# Mutations in a minibinder against bacterial ureidoglycolate hydrolase

The target was a bacterial ureidoglycolate hydrolase, with this sequence: MDVKIEPITSNAFAEYGQWIEMPPATEPTIAVPTVNFWKQQALLTAEGELEVGFLNVKKTDMVFEELENHFETQTGLICLSGDWAVGVAAPGDNPPKASDLKAFRIPRGQLVVLHEKCWHTTPYPVEHNESTMLVICKKDFLDEDTVYEKIDEESTLIL

The starting design was a minibinder of 79 residues: MTYDEHKAYIEEVRAIARKVGPNDPQARDLFSLAAKYKRQVKKAERTTDEGERAAINATIAEYHAELKALLADFLRDHS

Here is the predicted structure of the unmutated complex.
Amino acid sequence: MDVKIEPITSNAFAEYGQWIEMPPATEPTIAVPTVNFWKQQALLTAEGELEVGFLNVKKTDMVFEELENHFETQTGLICLSGDWAVGVAAPGDNPPKASDLKAFRIPRGQLVVLHEKCWHTTPYPVEHNESTMLVICKKDFLDEDTVYEKIDEESTLIL
Amino acid sequence: MTYDEHKAYIEEVRAIARKVGPNDPQARDLFSLAAKYKRQVKKAERTTDEGERAAINATIAEYHAELKALLADFLRDHS
């Protein structure tokens, strides 16, 4: 299934999670000549500690046959080095069909917070051959709260 | 098995898989199946409807059998 990558918007992404622009469209909470700070752009909740991880991803043809899910944590994602794309499907207990997939391009430095149970692909760099991303999830999510499921057909995110 | 015994088994399997780590495809599959299994155990614990809980218990039994089989393959391949 070919899945068209769309520019991210808050309305289009709301089913899958939050998108926080950089800079945010709202006024800063603190604004002084050398500092702008926007408080509480996202609130992540987890039982216990949150884990911060680094993910280094290489540019690929964006071909996949499985999705991942985290049932007990939101997933914070931000790319430090460039724009990236992700395939997503609605939060749910069961893996989606390929026909239910949506794909979004997220600008560098902007934050995505996926809802709990949101099915998603690996993040894909779209500009650089290699990109570094920060990931924020519940502690030990990789061992304890990561589920992989095959989709009904191999799919590709298309620029 | 009690729900606590299911949870203890899940943690035993996770400990075994963790020694090899998530880069190993079989360890990754053990972690994924263990997560699905534990989620169903927790769901059964909070379910009060007898018919609904019976269906969840059937799923738990299936996941237990699947995890046991997958662990046996894992141990054979990493011996």

All structures and binding outcomes here are computed predictions, with no affinity measurements behind them.

## Step 1: R28Q

R28Q made predicted binding much weaker than in the starting design, which remained the incumbent. Arg28, in the binder's second helix, had formed a salt bridge with target Glu66 and rested against target Tyr148. Glutamine kept the tyrosine contact but had no charge to pair with the glutamate. Losing that pairing was the likely cost, and a new hydrogen bond from binder Arg14 to the backbone of target Asp143 did not compensate.

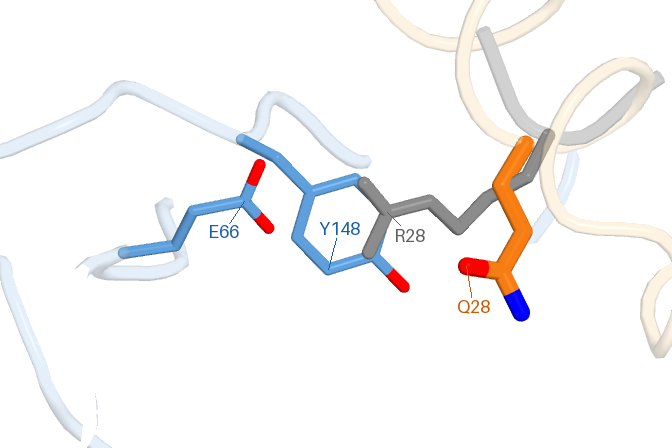
R28Q beside target Glu66 and Tyr148, with the old side chain in gray, the new one in orange and target residues in blue. These views use one predicted model apiece and draw its polar contacts as dashes; some don't hold up in repeat predictions, and the text doesn't count them.

## Step 2: R18Q

The calculation disfavored R18Q, and it was dropped. In the first helix, binder Arg18 had made a salt bridge with target Asp143, which the shorter, neutral glutamine only grazed. Binder Arg14 rearranged, contacting Asp143 and trading its hydrogen bond to the backbone of target Glu144 for a salt bridge with that residue. Even with this adjustment, the acidic patch appeared better served by a positive charge at position 18.

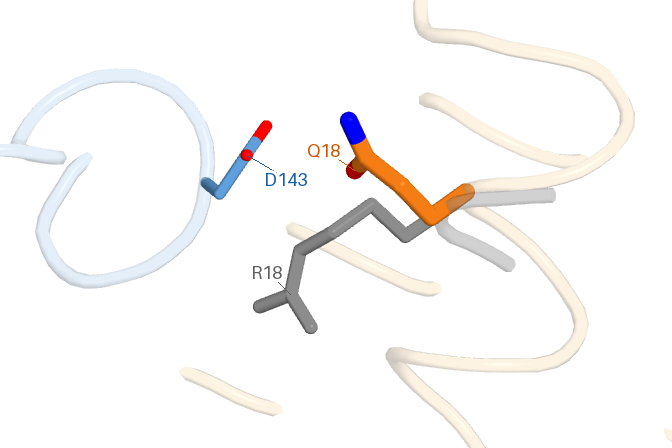
R18Q shown with target Asp143.

## Step 3: R39H

With R39H the modelled interface improved greatly, and this design became the incumbent. Arg39, in the binder's second helix, had lain against target Phe71 and formed a salt bridge with target Asp93. Histidine preserved the Phe71 contact and hydrogen-bonded to Asp93 instead.

The neighbors also engaged: binder Gln40 gained a hydrogen bond to Asp93, binder Lys43 a salt bridge to it, and binder Ala35 a contact with target Asp145. The compact ring may have let the helix settle closer and left room for other side chains to share the aspartate.

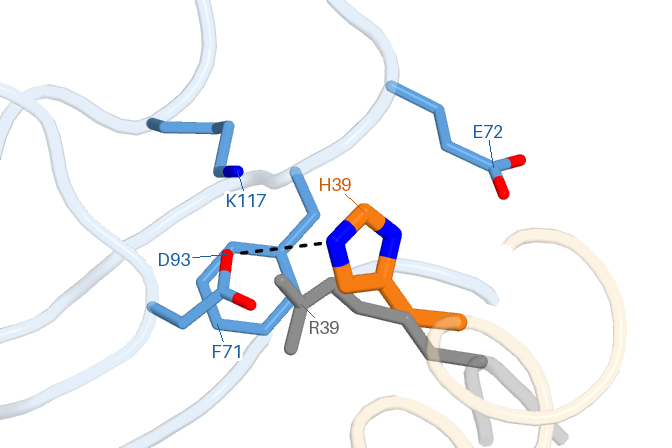
R39H among target Phe71, Glu72, Asp93 and Lys117.

## Step 4: E52V

Predicted affinity was essentially unchanged by E52V, so the R39H design stayed in place. Position 52 lay in the binder's third helix, where neither glutamate nor valine made a lasting contact with the target. Exchanging a charge for a branched hydrophobic group evidently mattered little this far from the interface.

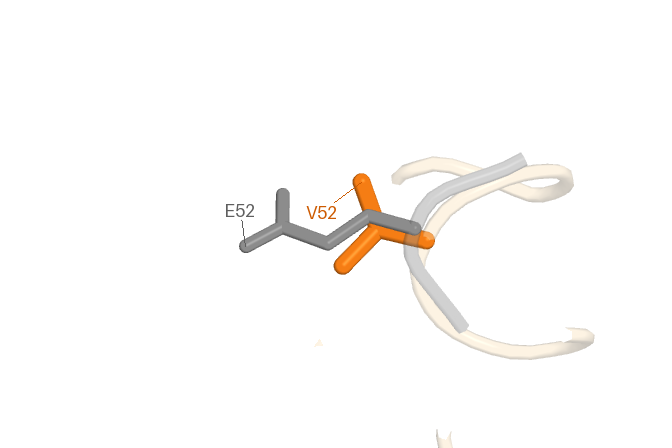
E52V, with no target residue near enough to be drawn.

## Step 5: K68Q

K68Q was neither favored nor disfavored by the calculation and was not carried forward. This was another third-helix position, and the side chain stayed clear of the target before and after the mutation. A hydrogen bond appeared between binder His39 and target Lys117, but it brought no discernible advantage.

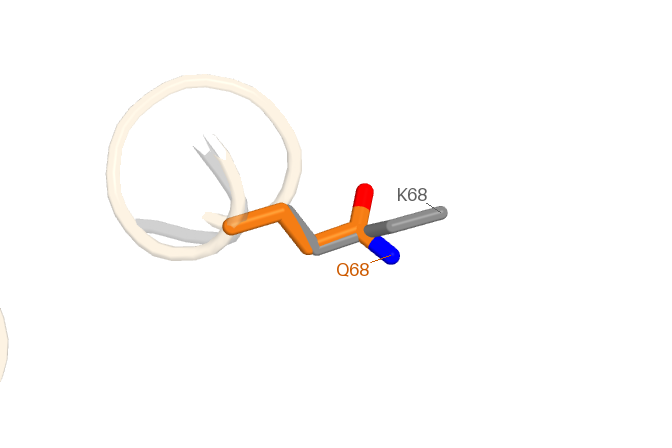
K68Q, which has no target residue close enough to show.

## Step 6: R14H/F31G

R14H/F31G was predicted to strengthen binding, and both mutations joined R39H in the new incumbent. In the binder's first helix, Arg14 had touched target Glu144 and hydrogen-bonded to its backbone; histidine kept only the touch. In the second helix, Phe31 had rested on target Asp143, whereas glycine merely brushed target Thr146.

The gains came at other positions. Binder Arg18 packed against Asp143, and binder Lys38 formed a salt bridge with target Glu72 and a hydrogen bond to the Glu144 backbone. Removing bulk may have opened this acidic loop and short helix to better placed basic side chains. Because the mutations arrived together, neither could be credited alone.

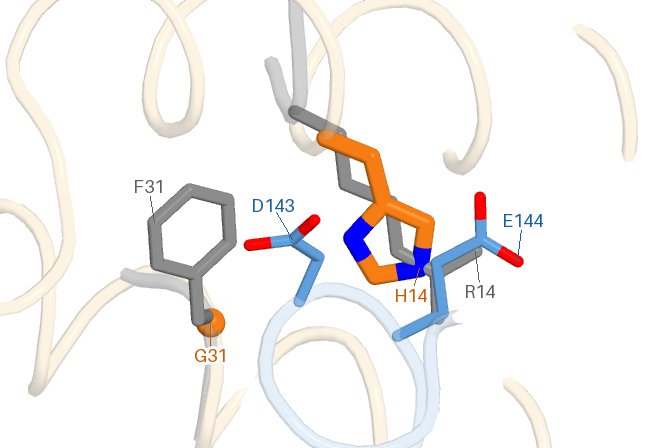
R14H/F31G next to target Asp143 and Glu144.

## Step 7: H14R/R28K

Predicted affinity was far lower for H14R/R28K, leaving the incumbent unchanged. At the mutated binder positions, the contacts looked much the same: Arg14 still touched target Glu144, and Lys28 retained both the salt bridge to target Glu66 and the contact with target Tyr148.

Elsewhere, binder Arg18 lost its packing against target Asp143 and its salt bridge with Glu144, while binder Lys38 lost its bridge to target Glu72. A long cation at position 14 may have competed with these residues. Lysine may also have been a poor substitute for arginine's flat guanidinium group, but this step could not separate the effects.

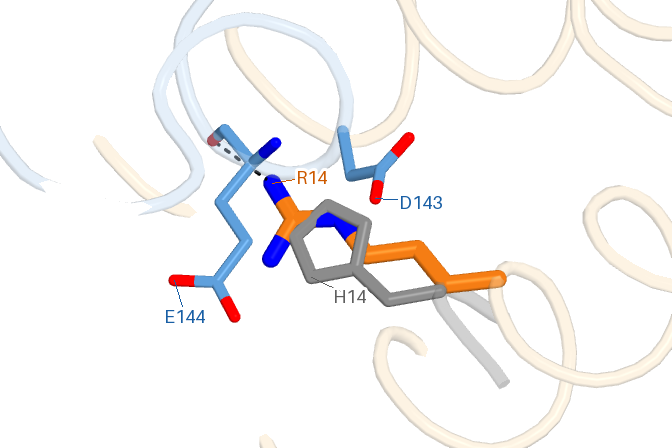
The H14R mutation with target Asp143 and Glu144.

## Step 8: H39I

The modelled interface deteriorated sharply with H39I, and histidine was retained. In the incumbent, binder His39 sat against target Phe71 and Lys117 and hydrogen-bonded to target Asp93. Isoleucine contacted Phe71 and target Glu72 but could offer no side-chain hydrogen bond.

Binder Gln40 also lost its bond to Asp93, and binder Ala35 and Lys36 lost their packing against target Asp145 and Glu149, respectively. Taken with step 3, this suggested that the site preferred a side chain that was both compact and polar.

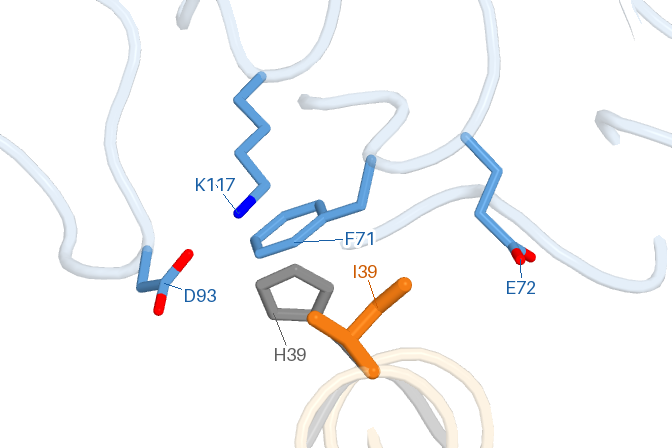
H39I with target Phe71, Glu72, Asp93 and Lys117.

## Step 9: R28K/S32Y

R28K/S32Y was strongly disfavored by the calculation and was discarded. This time binder Lys28 held no stable target contact, giving up both Glu66 and Tyr148. One helical turn along, binder Ser32 had hydrogen-bonded to the backbone of target Tyr148; tyrosine replaced that bond with packing against target Thr146 and Tyr148.

Binder Arg18 no longer packed against target Asp143, and binder Gln40 lost its bond to target Asp93. The large ring may have pushed the helix off the target strand, although its share of the damage was not isolated.

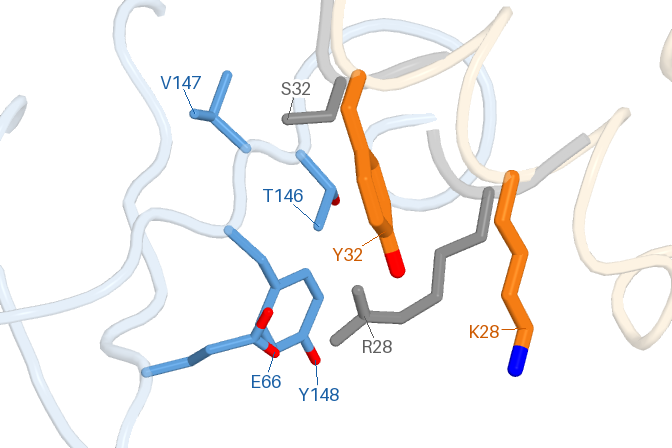
R28K/S32Y alongside target Glu66, Thr146, Val147 and Tyr148.

## Step 10: R28M

R28M was predicted to weaken binding substantially, so the incumbent stood. Methionine, long and flexible like arginine, still lay against target Tyr148 but could not form the salt bridge with target Glu66. New contacts from binder Pro22 to target Leu142 and from binder Ser32 to target Val147 did not rescue the design. As with glutamine, reaching the tyrosine seemed insufficient without the charged end group.

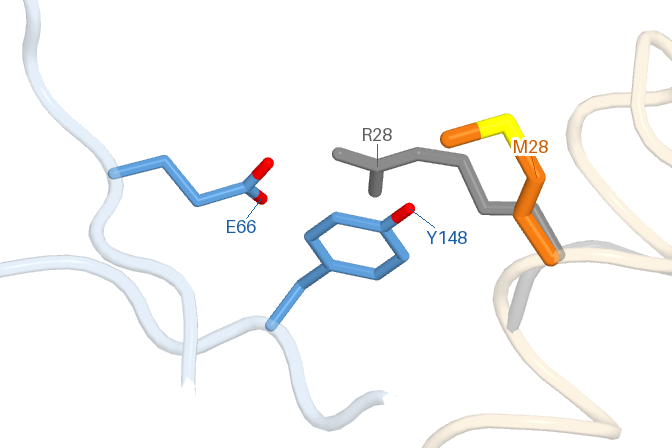
R28M near target Glu66 and Tyr148.

## Step 11: R28V/K42Y

Predicted binding was weaker with R28V/K42Y, and neither mutation was kept. Binder Val28 maintained contact with target Tyr148 but lost target Glu66. Further along the second helix, binder Lys42 had bridged to target Glu72 while sitting near the like charge of target Lys138. Tyrosine removed that potential repulsion but made only glancing contact with Glu72.

Binder Pro22 again gained a contact with target Leu142. The lost salt bridges plausibly explained the decline, though the contacts did not show why it was milder than with R28M alone.

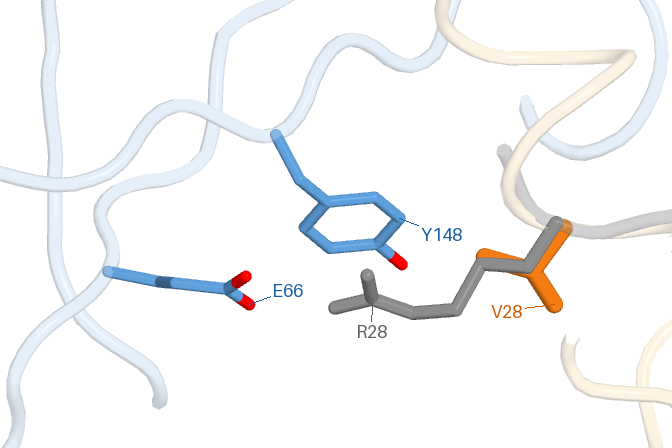
The R28V mutation with target Glu66 and Tyr148.

## Step 12: K36A/K38E

K36A/K38E lowered predicted affinity by a large margin and was set aside. Both mutations lay in the binder's second helix. Lys36 had stretched across target Val147 and Glu149, forming a salt bridge with the latter, while alanine reached only Val147. Lys38 had bridged to target Glu72 and hydrogen-bonded to the backbone of target Glu144; glutamate lost both interactions and scarcely met Glu144.

Binder Lys42 also lost its bridge to Glu72, although binder His39 gained a hydrogen bond there. Stripping positive charge and placing a carboxylate among target acids probably hurt, in proportions this step could not resolve.

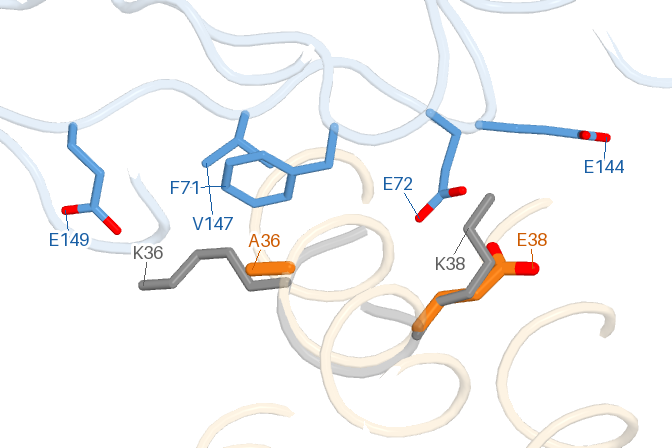
K36A/K38E with target Phe71, Glu72, Glu144, Val147 and Glu149.

## Step 13: R28F

The calculation disfavored R28F, and arginine stayed. Phenylalanine lay against target Thr146 and Tyr148, without the bridge to target Glu66. The surrounding contacts shifted too: binder Ser32 moved its hydrogen bond from the backbone of Tyr148 to that of Thr146, and binder Lys36 stopped packing against target Glu149. Binder Arg18 lost its bridge to target Asp143 while gaining contacts with target Asp140 and Glu144. The broader aromatic contact may have softened the loss of charge, but it did not make up for it.

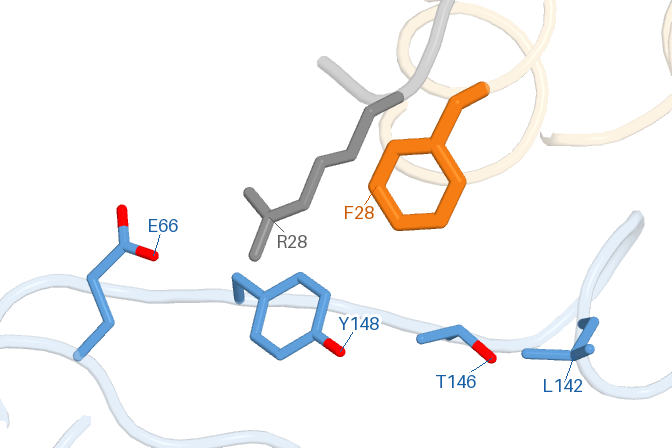
R28F among target Glu66, Leu142, Thr146 and Tyr148.

## Step 14: R28H

For R28H, predicted binding was far weaker than for the incumbent, which was retained. Histidine kept both target partners, touching Tyr148 and hydrogen-bonding to Glu66, and binder Ser32 added contacts with target Val147 and Tyr148. A short, mostly neutral ring apparently could not replace arginine's salt bridge, even though the same exchange had been favored at position 39. Why it fared worse than phenylalanine was not evident from the contacts.

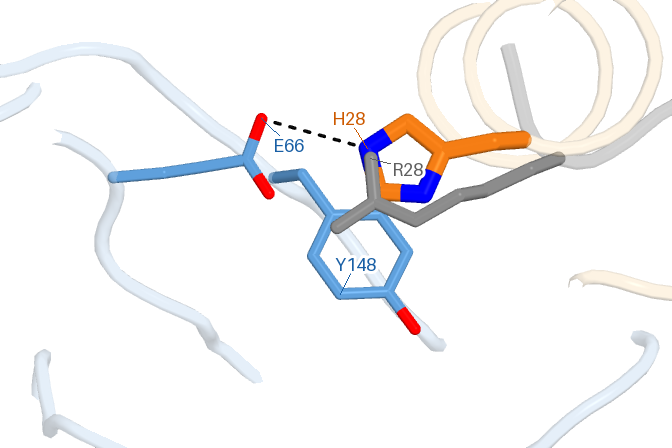
R28H beside target Glu66 and Tyr148.

## Step 15: K36M

The modelled interface deteriorated with K36M, and the mutation was not adopted. Methionine reproduced the packing of binder Lys36 against target Val147 and Glu149, and the only interaction lost was the salt bridge with Glu149. This close comparison suggested that the lysine's charge contributed beyond its aliphatic chain.

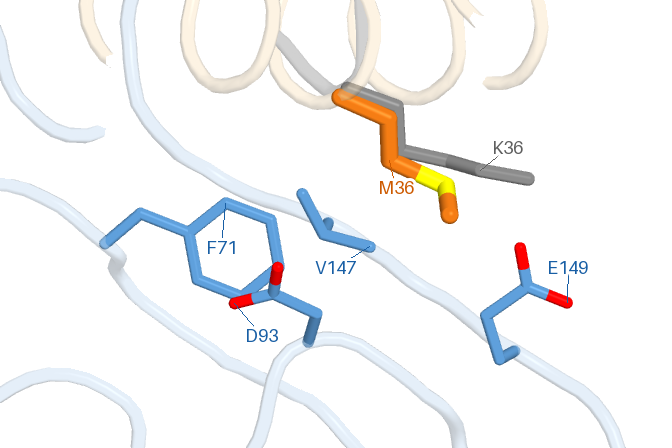
K36M with target Phe71, Asp93, Val147 and Glu149.

## Step 16: H14R/Y37F

H14R/Y37F was predicted to weaken binding, and the incumbent held. Binder position 37, in the second helix, had no persistent target contact as either tyrosine or phenylalanine. Binder Arg14 touched target Glu144 and regained the hydrogen bond to its backbone. Yet, as in step 7, binder Arg18 lost its packing against target Asp143 and its bridge to Glu144, and binder Lys38 lost its bridge to target Glu72.

The repeated pattern pointed toward Arg14 interfering with those residues, although H14R was never tried alone. The larger decline in step 7 was consistent with an additional cost from R28K.

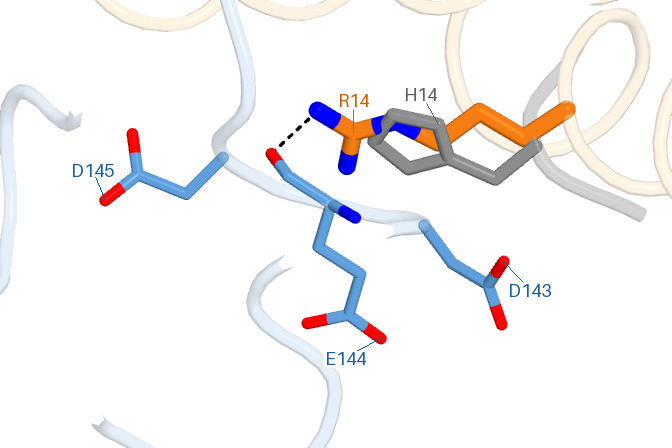
The H14R mutation near target Asp143, Glu144 and Asp145.

## The final design

The best design overall came from step 6 and carried R14H/F31G/R39H. Its predicted binding was much stronger than that of the starting design, and its interface was modelled with confidence.

Its sequence was: MTYDEHKAYIEEVHAIARKVGPNDPQARDLGSLAAKYKHQVKKAERTTDEGERAAINATIAEYHAELKALLADFLRDHS

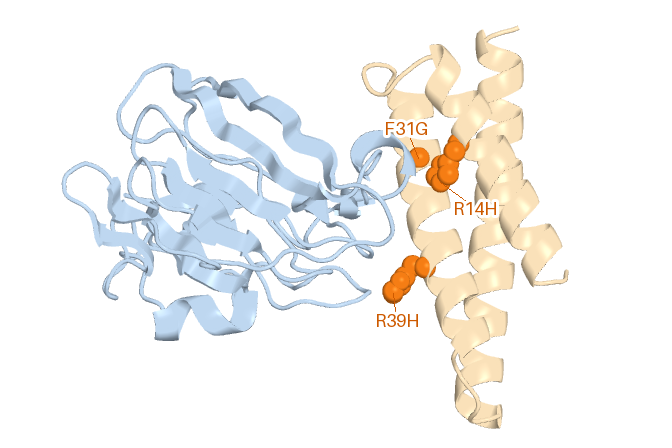
The whole final complex, with the target in pale blue, the binder in pale orange and side chains that differ from the start as orange spheres.

## What this target wants from a binder

The predictions favored basic side chains matched to a largely acidic surface, mostly from the binder's second helix. Binder Arg28, spanning target Glu66 and Tyr148, was preferred to every replacement tried, though lysine and valine appeared only alongside other mutations. Single mutations also supported binder Arg18 facing target Asp143 and binder Lys36 facing target Glu149. Binder Lys38 and Lys42 against target Glu72, and a small Ser32 bonded to the target Tyr148 backbone, had less direct support from paired mutations.

Compact residues were favored between these charges. Histidine at binder position 39 outperformed arginine and isoleucine, touching target Phe71 while sharing target Asp93 with binder Gln40 and Lys43. Binder His14 and Gly31 were favored as a pair near target Asp143 and Glu144.

The calculations argued against neutralizing binder positions 18, 28 or 36 and against a purely hydrophobic residue at 39. More tentatively, they discouraged an acid at 38, a bulky ring at 32 and a return to arginine at 14. The third-helix mutations at 52 and 68 offered no predicted gain.